Side-chain changes in a minibinder designed against Pep a2

The target was Pep a2, a protein from Streptomyces, and the sequence used may represent a single domain of it. Its binding site combined a β-strand with the face of a neighbouring helix.

Target sequence: MKTAVPCYYHLDVEVSPERVGQVRRILAAHLRLWDLETLVEPVCGGAELLLKAIDEHARDKNTSIELWWNGQHLITAVAENDSELRPDLDLRACLERIAAMSDGWGCCATDTGSKVIWFSQRARAGERVPLVPTAPEPTLREVLQVPREMPVAVLAATTADGGC

Starting sequence of the 77-residue binder: NEEASSLIRFKIIFTIPAGASEEAALEVLREIREFLRDVAAKTGRELRLRELRGDLSPGLSPRVREEYESIAREFGQ

The predicted pose of the binder on its target:
Amino acid sequence: MKTAVPCYYHLDVEVSPERVGQVRRILAAHLRLWDLETLVEPVCGGAELLLKAIDEHARDKNTSIELWWNGQHLITAVAENDSELRPDLDLRACLERIAAMSDGWGCCATDTGSKVIWFSQRARAGERVPLVPTAPEPTLREVLQVPREMPVAVLAATTADGGC
Amino acid sequence: NEEASSLIRFKIIFTIPAGASEEAALEVLREIREFLRDVAAKTGRELRLRELRGDLSPGLSPRVREEYESIAREFGQ
Repeated sequence: MKTAVPCYYHLDVEVSPERVGQVRRILAAHLRLWDLETLVEPVCGGAELLLKAIDEHARDKNTSIELWWNGQHLITAVAENDSELRPDLDLRACLERIAAMSDGWGCCATDTGSKVIWFSQRARAGERVPLVPTAPEPTLREVLQVPREMPVAVLAATTADGGC
Repeated sequence: NEEASSLIRFKIIFTIPAGASEEAALEVLREIREFLRDVAAKTGRELRLRELRGDLSPGLSPRVREEYESIAREFGQ
């Protein structure tokens, strides 16, 4: 079972305890659609941790969730919009759990003030075949299409664990 | 319960790639529809899709395309 790449998913969601379960089901269905069953638990678990932490700590509950699959790496990204939330401080326990279960993670800010928290998983053996030759691992900016108003040096944390 | 307007707008973008099974694609679409219906029911506010875009491969079955268009009609009209 092989599917074409790249694959992308975007969902706007206003976080609440009820929505976390619904988002989990939607993400799981997408991963199955993309033939990534082995990634369902880590991706959905990481997304659940992030959404619950945002629900607990943020006043602005509006978020978006993105999945990016390039044939070798799956990027899960959650954008949160609370101007007072500081992910590296307010969500530290959540980020430590994300770091423990992922192959990479980070956070960055967009030029519109949204903060993006992301984590990655590599494909497991036997779960995929790339349709194109593997390129060098992309930066988070290239995957997430972050606005270019911010200098790449300011976004350098997207290439380093835990740094914004 | 946020101070959203009388109309909730959603953006959903997704990929159904070449080689994807019909059953897996229909499951995704069913979960999206169920999510949207639940949001509309629980907020009591009218829900409208700001953008619904499926990057659908040309080889997908008519059933998948019809289900996609049905969601667009239900929430994007």

All structures and outcomes described here reflect a computational prediction of the interface, and none was measured in a laboratory.

In the starting model, the binder's first strand (residues 10–16) paired with the target strand running from C7 to E14. The binder's first helix lay against target R19, Q22, R25, I26, A29, H30 and L33, and the connecting loop reached target L33 and W34. Each round mutated the best binder so far, called the parent sequence, and was judged against it.

Round 1 introduced K11→S, and the variant was predicted to bind less strongly than the parent sequence. Binder K11 had rested against target H10 while its backbone hydrogen-bonded to target D12. The variant could not be placed reliably, so lost side-chain packing was only a possible explanation, and one that might depend on the neighbouring residues. The mutation was dropped.

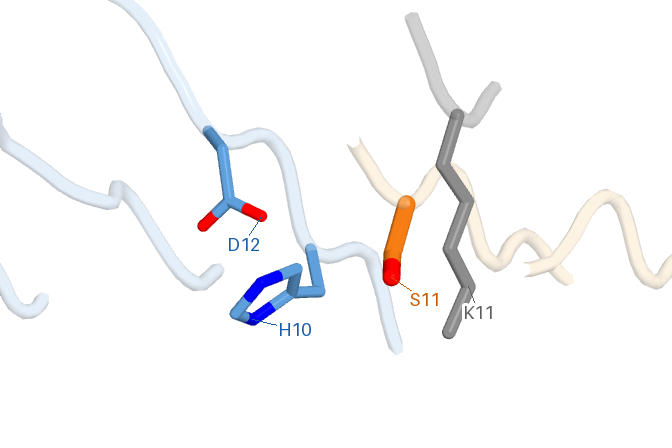
K11→S beside target H10 and D12, with the old side chain in gray, the new one in orange and target residues in blue. Throughout, dashed lines are the polar contacts of just the one model drawn; a bond that most other predictions lack is treated as absent in the text.

Round 2 combined I12→M, F14→K and R45→M, and the predicted result was a large loss of binding. Binder I12 and F14 had packed against target L11 and Y9, respectively, whereas loop residue R45 only grazed target E14. No dependable complex emerged, and the set was discarded. A charged lysine in a largely nonpolar contact was a plausible cause, but was not tested alone.

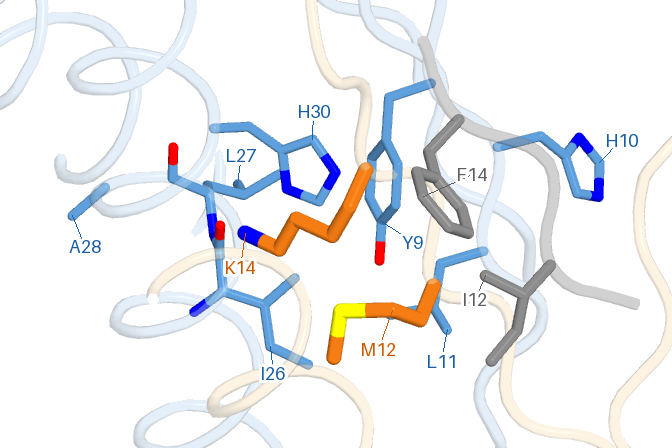
F14→K and I12→M, overlaid on the earlier design's pose, with target Y9, H10, L11, I26, L27, A28 and H30.

In round 3, I13→Y, F14→I and K42→R were together roughly neutral for predicted binding. On the binder strand, Y13 still met target Y8 but no longer packed against H10, and I14 kept the contact with target Y9. On the helix, R42 preserved the salt bridge to target E18. Binder T15 lost its backbone pairing with target Y8, and binder P17 its contact with target A4. The replacements appeared to do much the same work as the originals, and the parent sequence was retained.

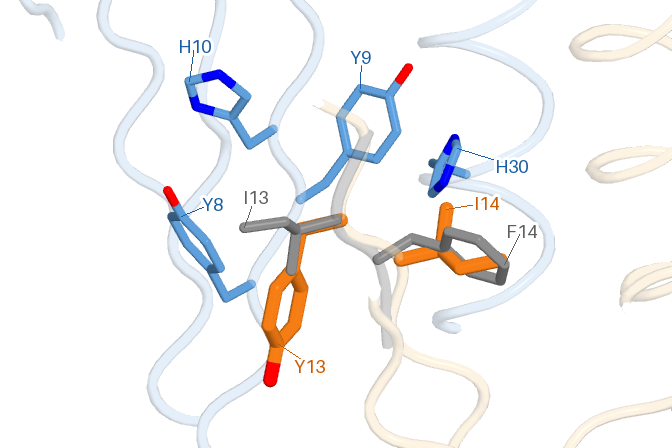
I13→Y and F14→I with target Y8, Y9, H10 and H30.

Round 4 compared the E27→I, I32→Y and F35→T variant with the parent sequence, and the two were predicted to bind about equally. Within the binder helix, I27 gave up a salt bridge to target R32, and the small T35 no longer reached target L11 or R19. Binder Y32, however, packed against target Y9, I26 and H30 and hydrogen-bonded to that histidine. A ring gained at position 32 may have offset the ring lost at 35. None of the mutations was kept.

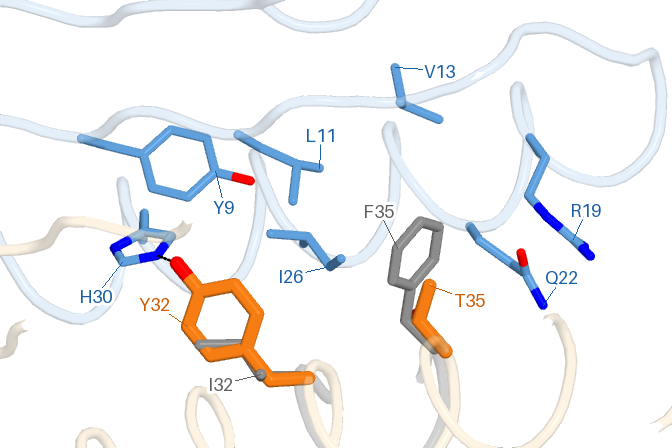
F35→T and I32→Y with target Y9, L11, V13, R19, Q22, I26 and H30.

Round 5 paired E27→Y with F35→Y, a combination computed to be favorable. Binder Y35 kept the phenylalanine's contacts with target L11, R19, Q22 and I26 and added a hydrogen bond to the backbone of target D12. Binder Y27 lay against target A29, without the former salt bridge to R32. The new hydrogen bond offered a likely explanation, since tyrosine can both pack and anchor its polar tip, although the mutations were not separated. Both entered the parent sequence.

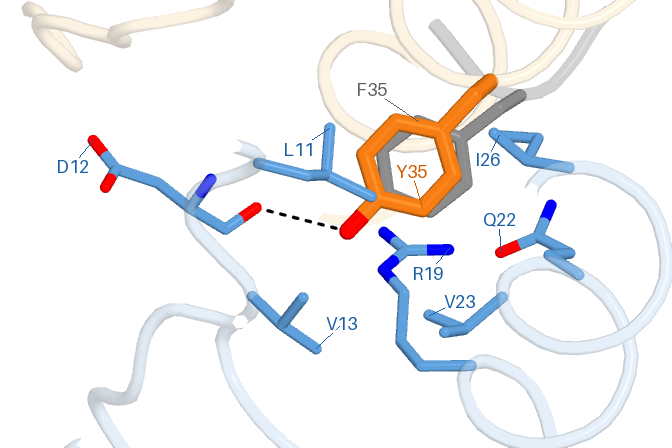
F35→Y among target L11, D12, V13, R19, Q22, V23 and I26.

In round 6, the A25→V and D38→G variant appeared in the prediction to bind far less strongly, and it was set aside. Binder D38 had formed a salt bridge with target R19 and a hydrogen bond with Q22, while binder A25 had only brushed target L33. The variant's position was uncertain, but glycine cannot make those side-chain bonds and tends to destabilize helices. Valine, itself a modest helix former, may have contributed.

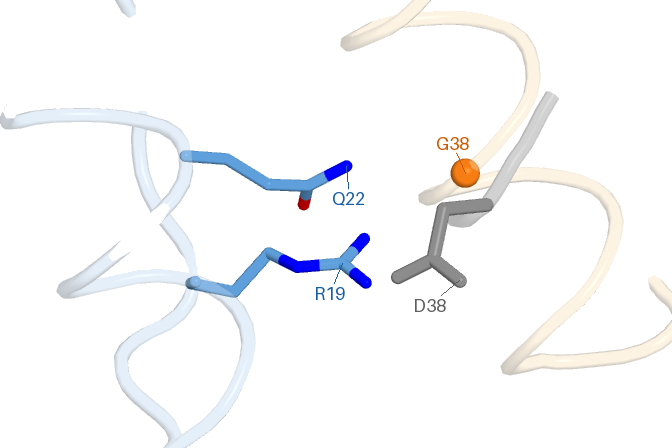
D38→G opposite target R19 and Q22.

When the binder took on I16→W and V28→I in round 7, the result was a large predicted loss, and neither was kept. Binder I16 and V28 had both contacted target L33, with V28 also meeting target A29 and H30. No trustworthy binding mode was found. Both mutations added bulk while remaining hydrophobic, suggesting that this region had little spare room.

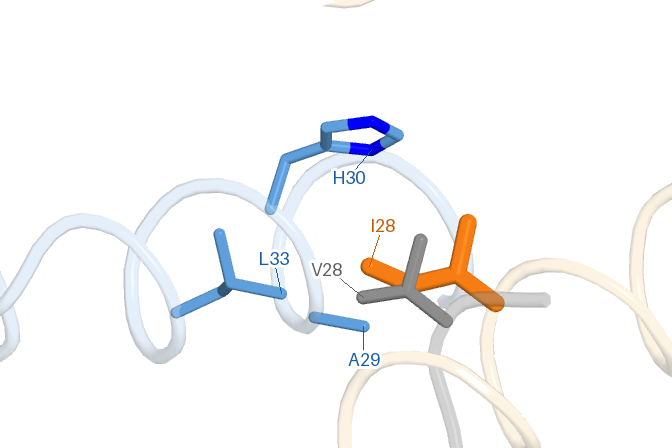
V28→I against target A29, H30 and L33.

In round 8, T15→F, A24→I and Y35→M were a large loss for modelled binding and were rejected. The side chain of binder T15 had hydrogen-bonded to the backbone of target Y8, which phenylalanine's cannot do. Binder A24 had sat against target L33, and Y35 had bridged the target's strand and helix. With no reliable structure for the variant, any of the changes could have been responsible.

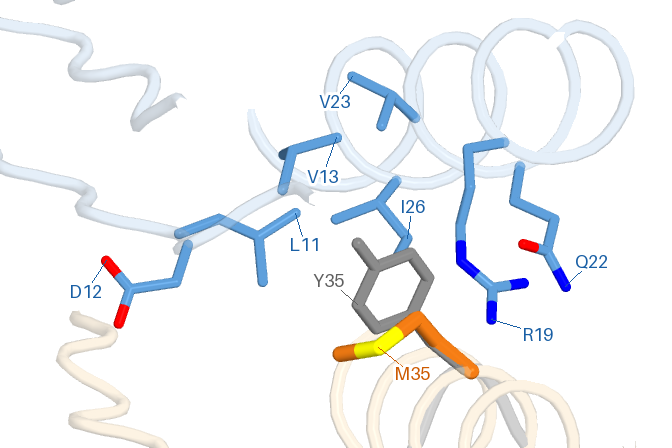
Y35→M, overlaid on the earlier design's pose, with target L11, D12, V13, R19, Q22, V23 and I26.

Round 9 set the F10→E and K11→H variant against the parent sequence, and its predicted binding was far weaker. Binder F10 had lain against target D12, and K11 against target H10. The model did not settle on a complex, but replacing a ring with a carboxylate beside an aspartate could have exchanged packing for repulsion. The parent sequence stood.

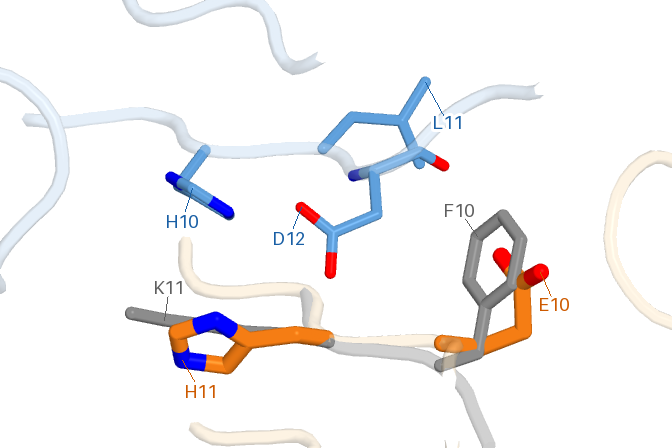
K11→H and F10→E with target H10, L11 and D12.

Round 10 tested Y35→M alone, which was computed to be strongly unfavorable and was not adopted. No convincing placement was obtained, so this mutation sufficed for a loss like that of round 8. Flexible methionine lacks both the ring that had packed against target L11, R19, Q22 and I26 and the hydroxyl that could reach the D12 backbone. Threonine had been tolerated here in round 4, but alongside a possibly compensating tyrosine at binder position 32.

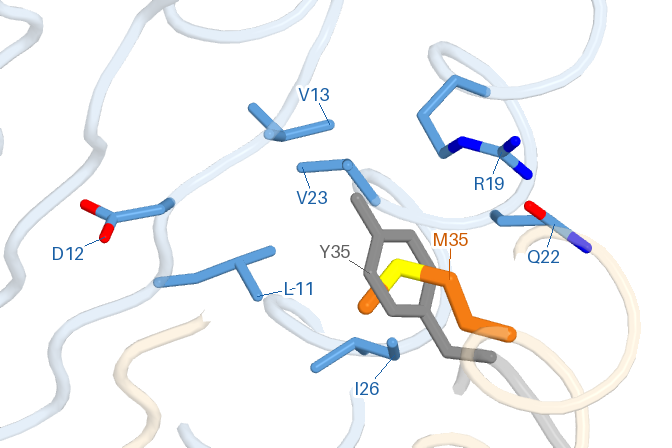
Y35→M among target L11, D12, V13, R19, Q22, V23 and I26.

In round 11, the A25→E variant was predicted to bind much less strongly and was dropped. Binder A25 had made only marginal contact with target L33, and the variant had no well-defined position, so the contacts did not explain the result. This helix position may need a small side chain.

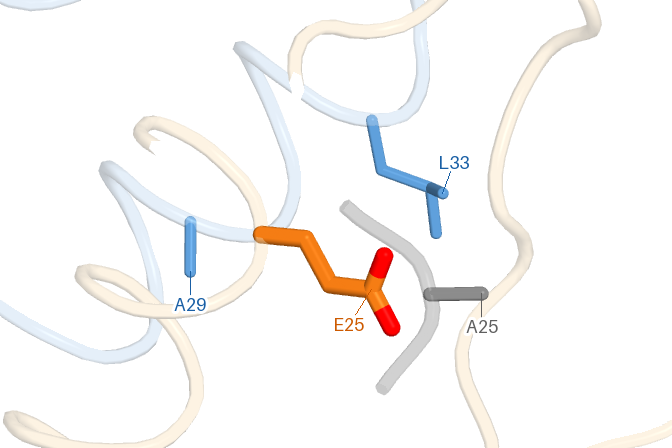
A25→E, overlaid on the earlier design's pose, near target A29 and L33.

Round 12 introduced F10→G, K11→E and Y35→F, resulting in a predicted loss of binding. Binder G10 scarcely reached target D12, and E11 lost the packing against target H10 while bringing a negative charge close to D12. Binder F35 remained well packed but lacked the hydrogen bond to the target backbone. Each change plausibly weakened the interface around target D12, and none was carried forward.

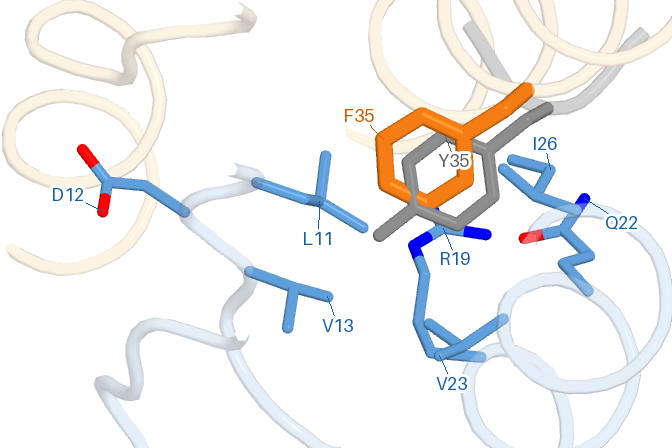
Y35→F among target L11, D12, V13, R19, Q22, V23 and I26.

In round 13, F10→Y was a gain for predicted binding and joined the parent sequence. Binder Y10 packed against target D12 just as phenylalanine had, so the contacts showed no clear cause. A ring with a polar tip may have better suited this acidic end of the target strand.

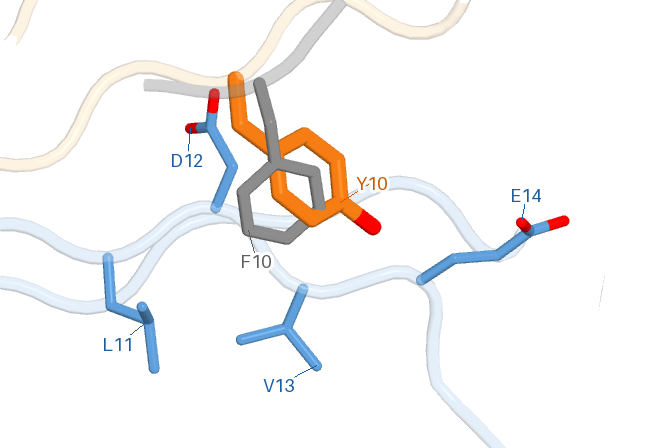
F10→Y beside target L11, D12, V13 and E14.

Round 14 compared the Y10→V and I12→P variant with the parent sequence, and the variant bound far more weakly in the model. It could not be positioned with confidence and was discarded. Valine removed the ring lying on target D12, and proline replaced the side chain that had met target L11. Proline also lacks a backbone amide hydrogen and fits strands poorly, so it may have distorted the pairing.

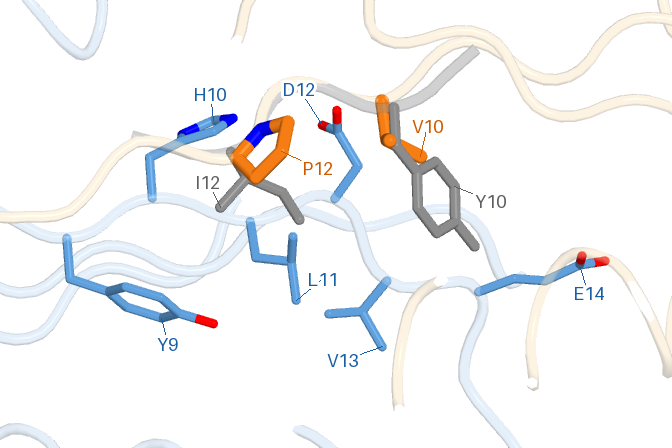
I12→P and Y10→V along target residues Y9 to E14.

Round 15 combined T15→S, D38→G and V39→L, which were computed to be highly unfavorable and were not kept. The bound arrangement was unresolved. Serine retained the hydroxyl of binder T15 but lacked its methyl group, possibly loosening the contact with target C7. The other mutations altered helix residues that had engaged target R19. D38→G had now appeared in two large losses, though never alone.

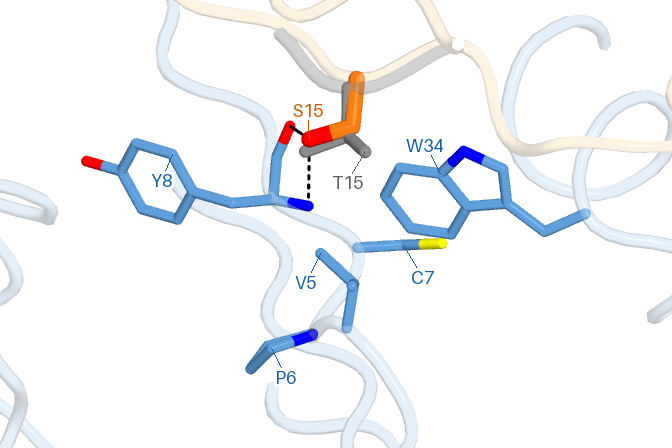
T15→S with target V5, P6, C7, Y8 and W34.

In round 16, the K11→S, I13→Y and D55→K variant was predicted to bind more strongly, and it became the parent sequence. Binder S11 kept a backbone hydrogen bond to target D12 but gave up packing against H10. Binder Y13 covered both target Y8 and H10, where isoleucine in this parent had packed only against Y8. Binder Y10 also gained a hydrogen bond to the backbone of target E14, while K55, on the third strand, made no consistent target contact. Because K11→S alone had been unfavorable in round 1, Y13 may have compensated by taking over the histidine contact, although the parent sequence had also changed in between.

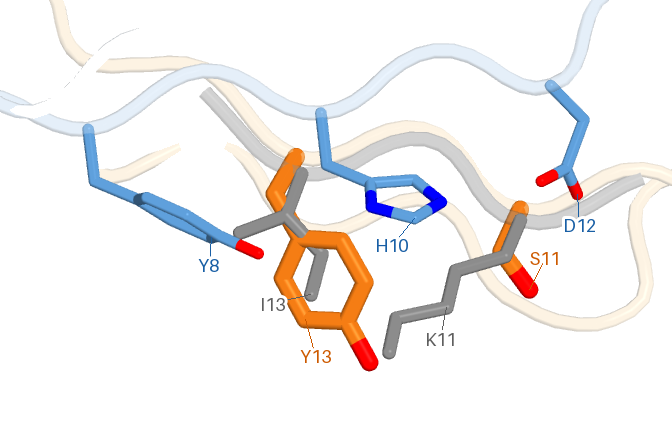
I13→Y and K11→S with target Y8, H10 and D12.

When the binder took on R9→S in round 17, the result was a predicted loss, and arginine was retained. Both residues only skimmed target D12, and shifts in the contacts around target R19 gave no clear explanation. Arginine may have supplied longer-range attraction to the acidic target D12 and E14.

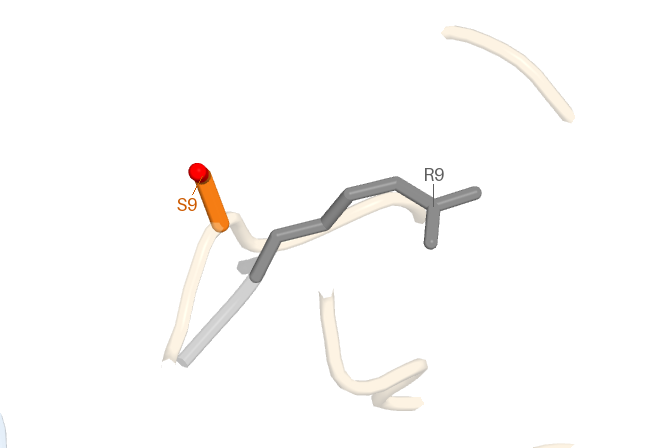
R9→S on the binder, with no target residue close enough to be drawn.

In round 18, G19→D was a large loss for computed binding and was rejected. Binder G19, in the loop after the first strand, had made no persistent target contact. The new aspartate lay near target D35, and binder T15 and P17 both lost their packing against target C7. Charge repulsion, or the loss of a backbone shape that favors glycine, may have displaced the loop.

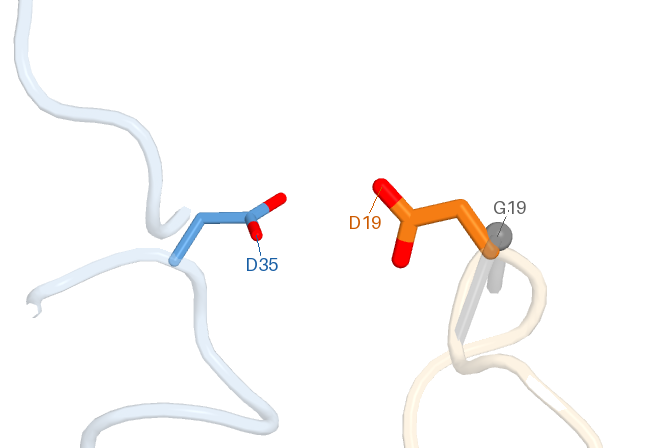
G19→D near target D35, with the old binder overlaid on the new pose.

The best design overall came from round 16 and carried F10→Y, K11→S, I13→Y, E27→Y, F35→Y and D55→K. It was predicted to bind far better than the starting design, and its interface was modelled with confidence.

Final sequence: NEEASSLIRYSIYFTIPAGASEEAALYVLREIREYLRDVAAKTGRELRLRELRGKLSPGLSPRVREEYESIAREFGQ

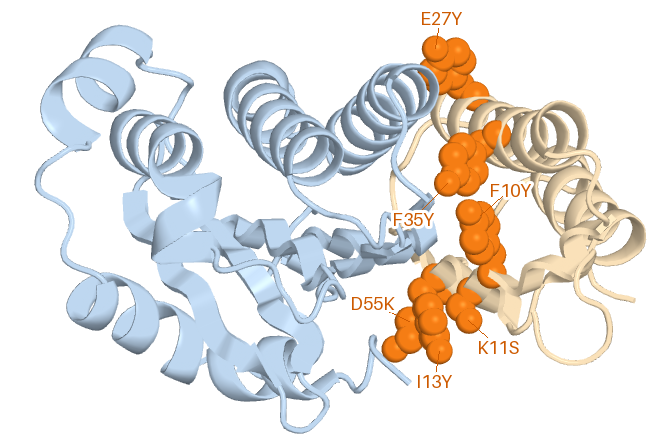
The whole final complex, with the target in pale blue, the binder in pale orange and side chains that differ from the start as orange spheres.

Taken together, the predictions favored a binder strand paired with target Y8 to D12. Tyrosine was preferred at binder position 10 and arginine over serine at 9, each on the evidence of a single mutation. Hydrophobic or aromatic residues at binder positions 12 to 14 covered the target strand, with T15 bonding to its backbone. On the binder helix, the favored design used Y35 to pack between the target's strand and helix and reach the D12 backbone, compact A24 and V28 against target L33, and acidic E31 and D38 opposite target R25 and R19.

The predictions disfavored methionine at binder position 35, glutamate at 25, aspartate at 19 and serine at 11 without accompanying changes. With less certainty, because these mutations came in groups, they also argued against acidic residues facing target D12, proline at binder position 12, lysine at 14, glycine at 38 and added bulk around target L33.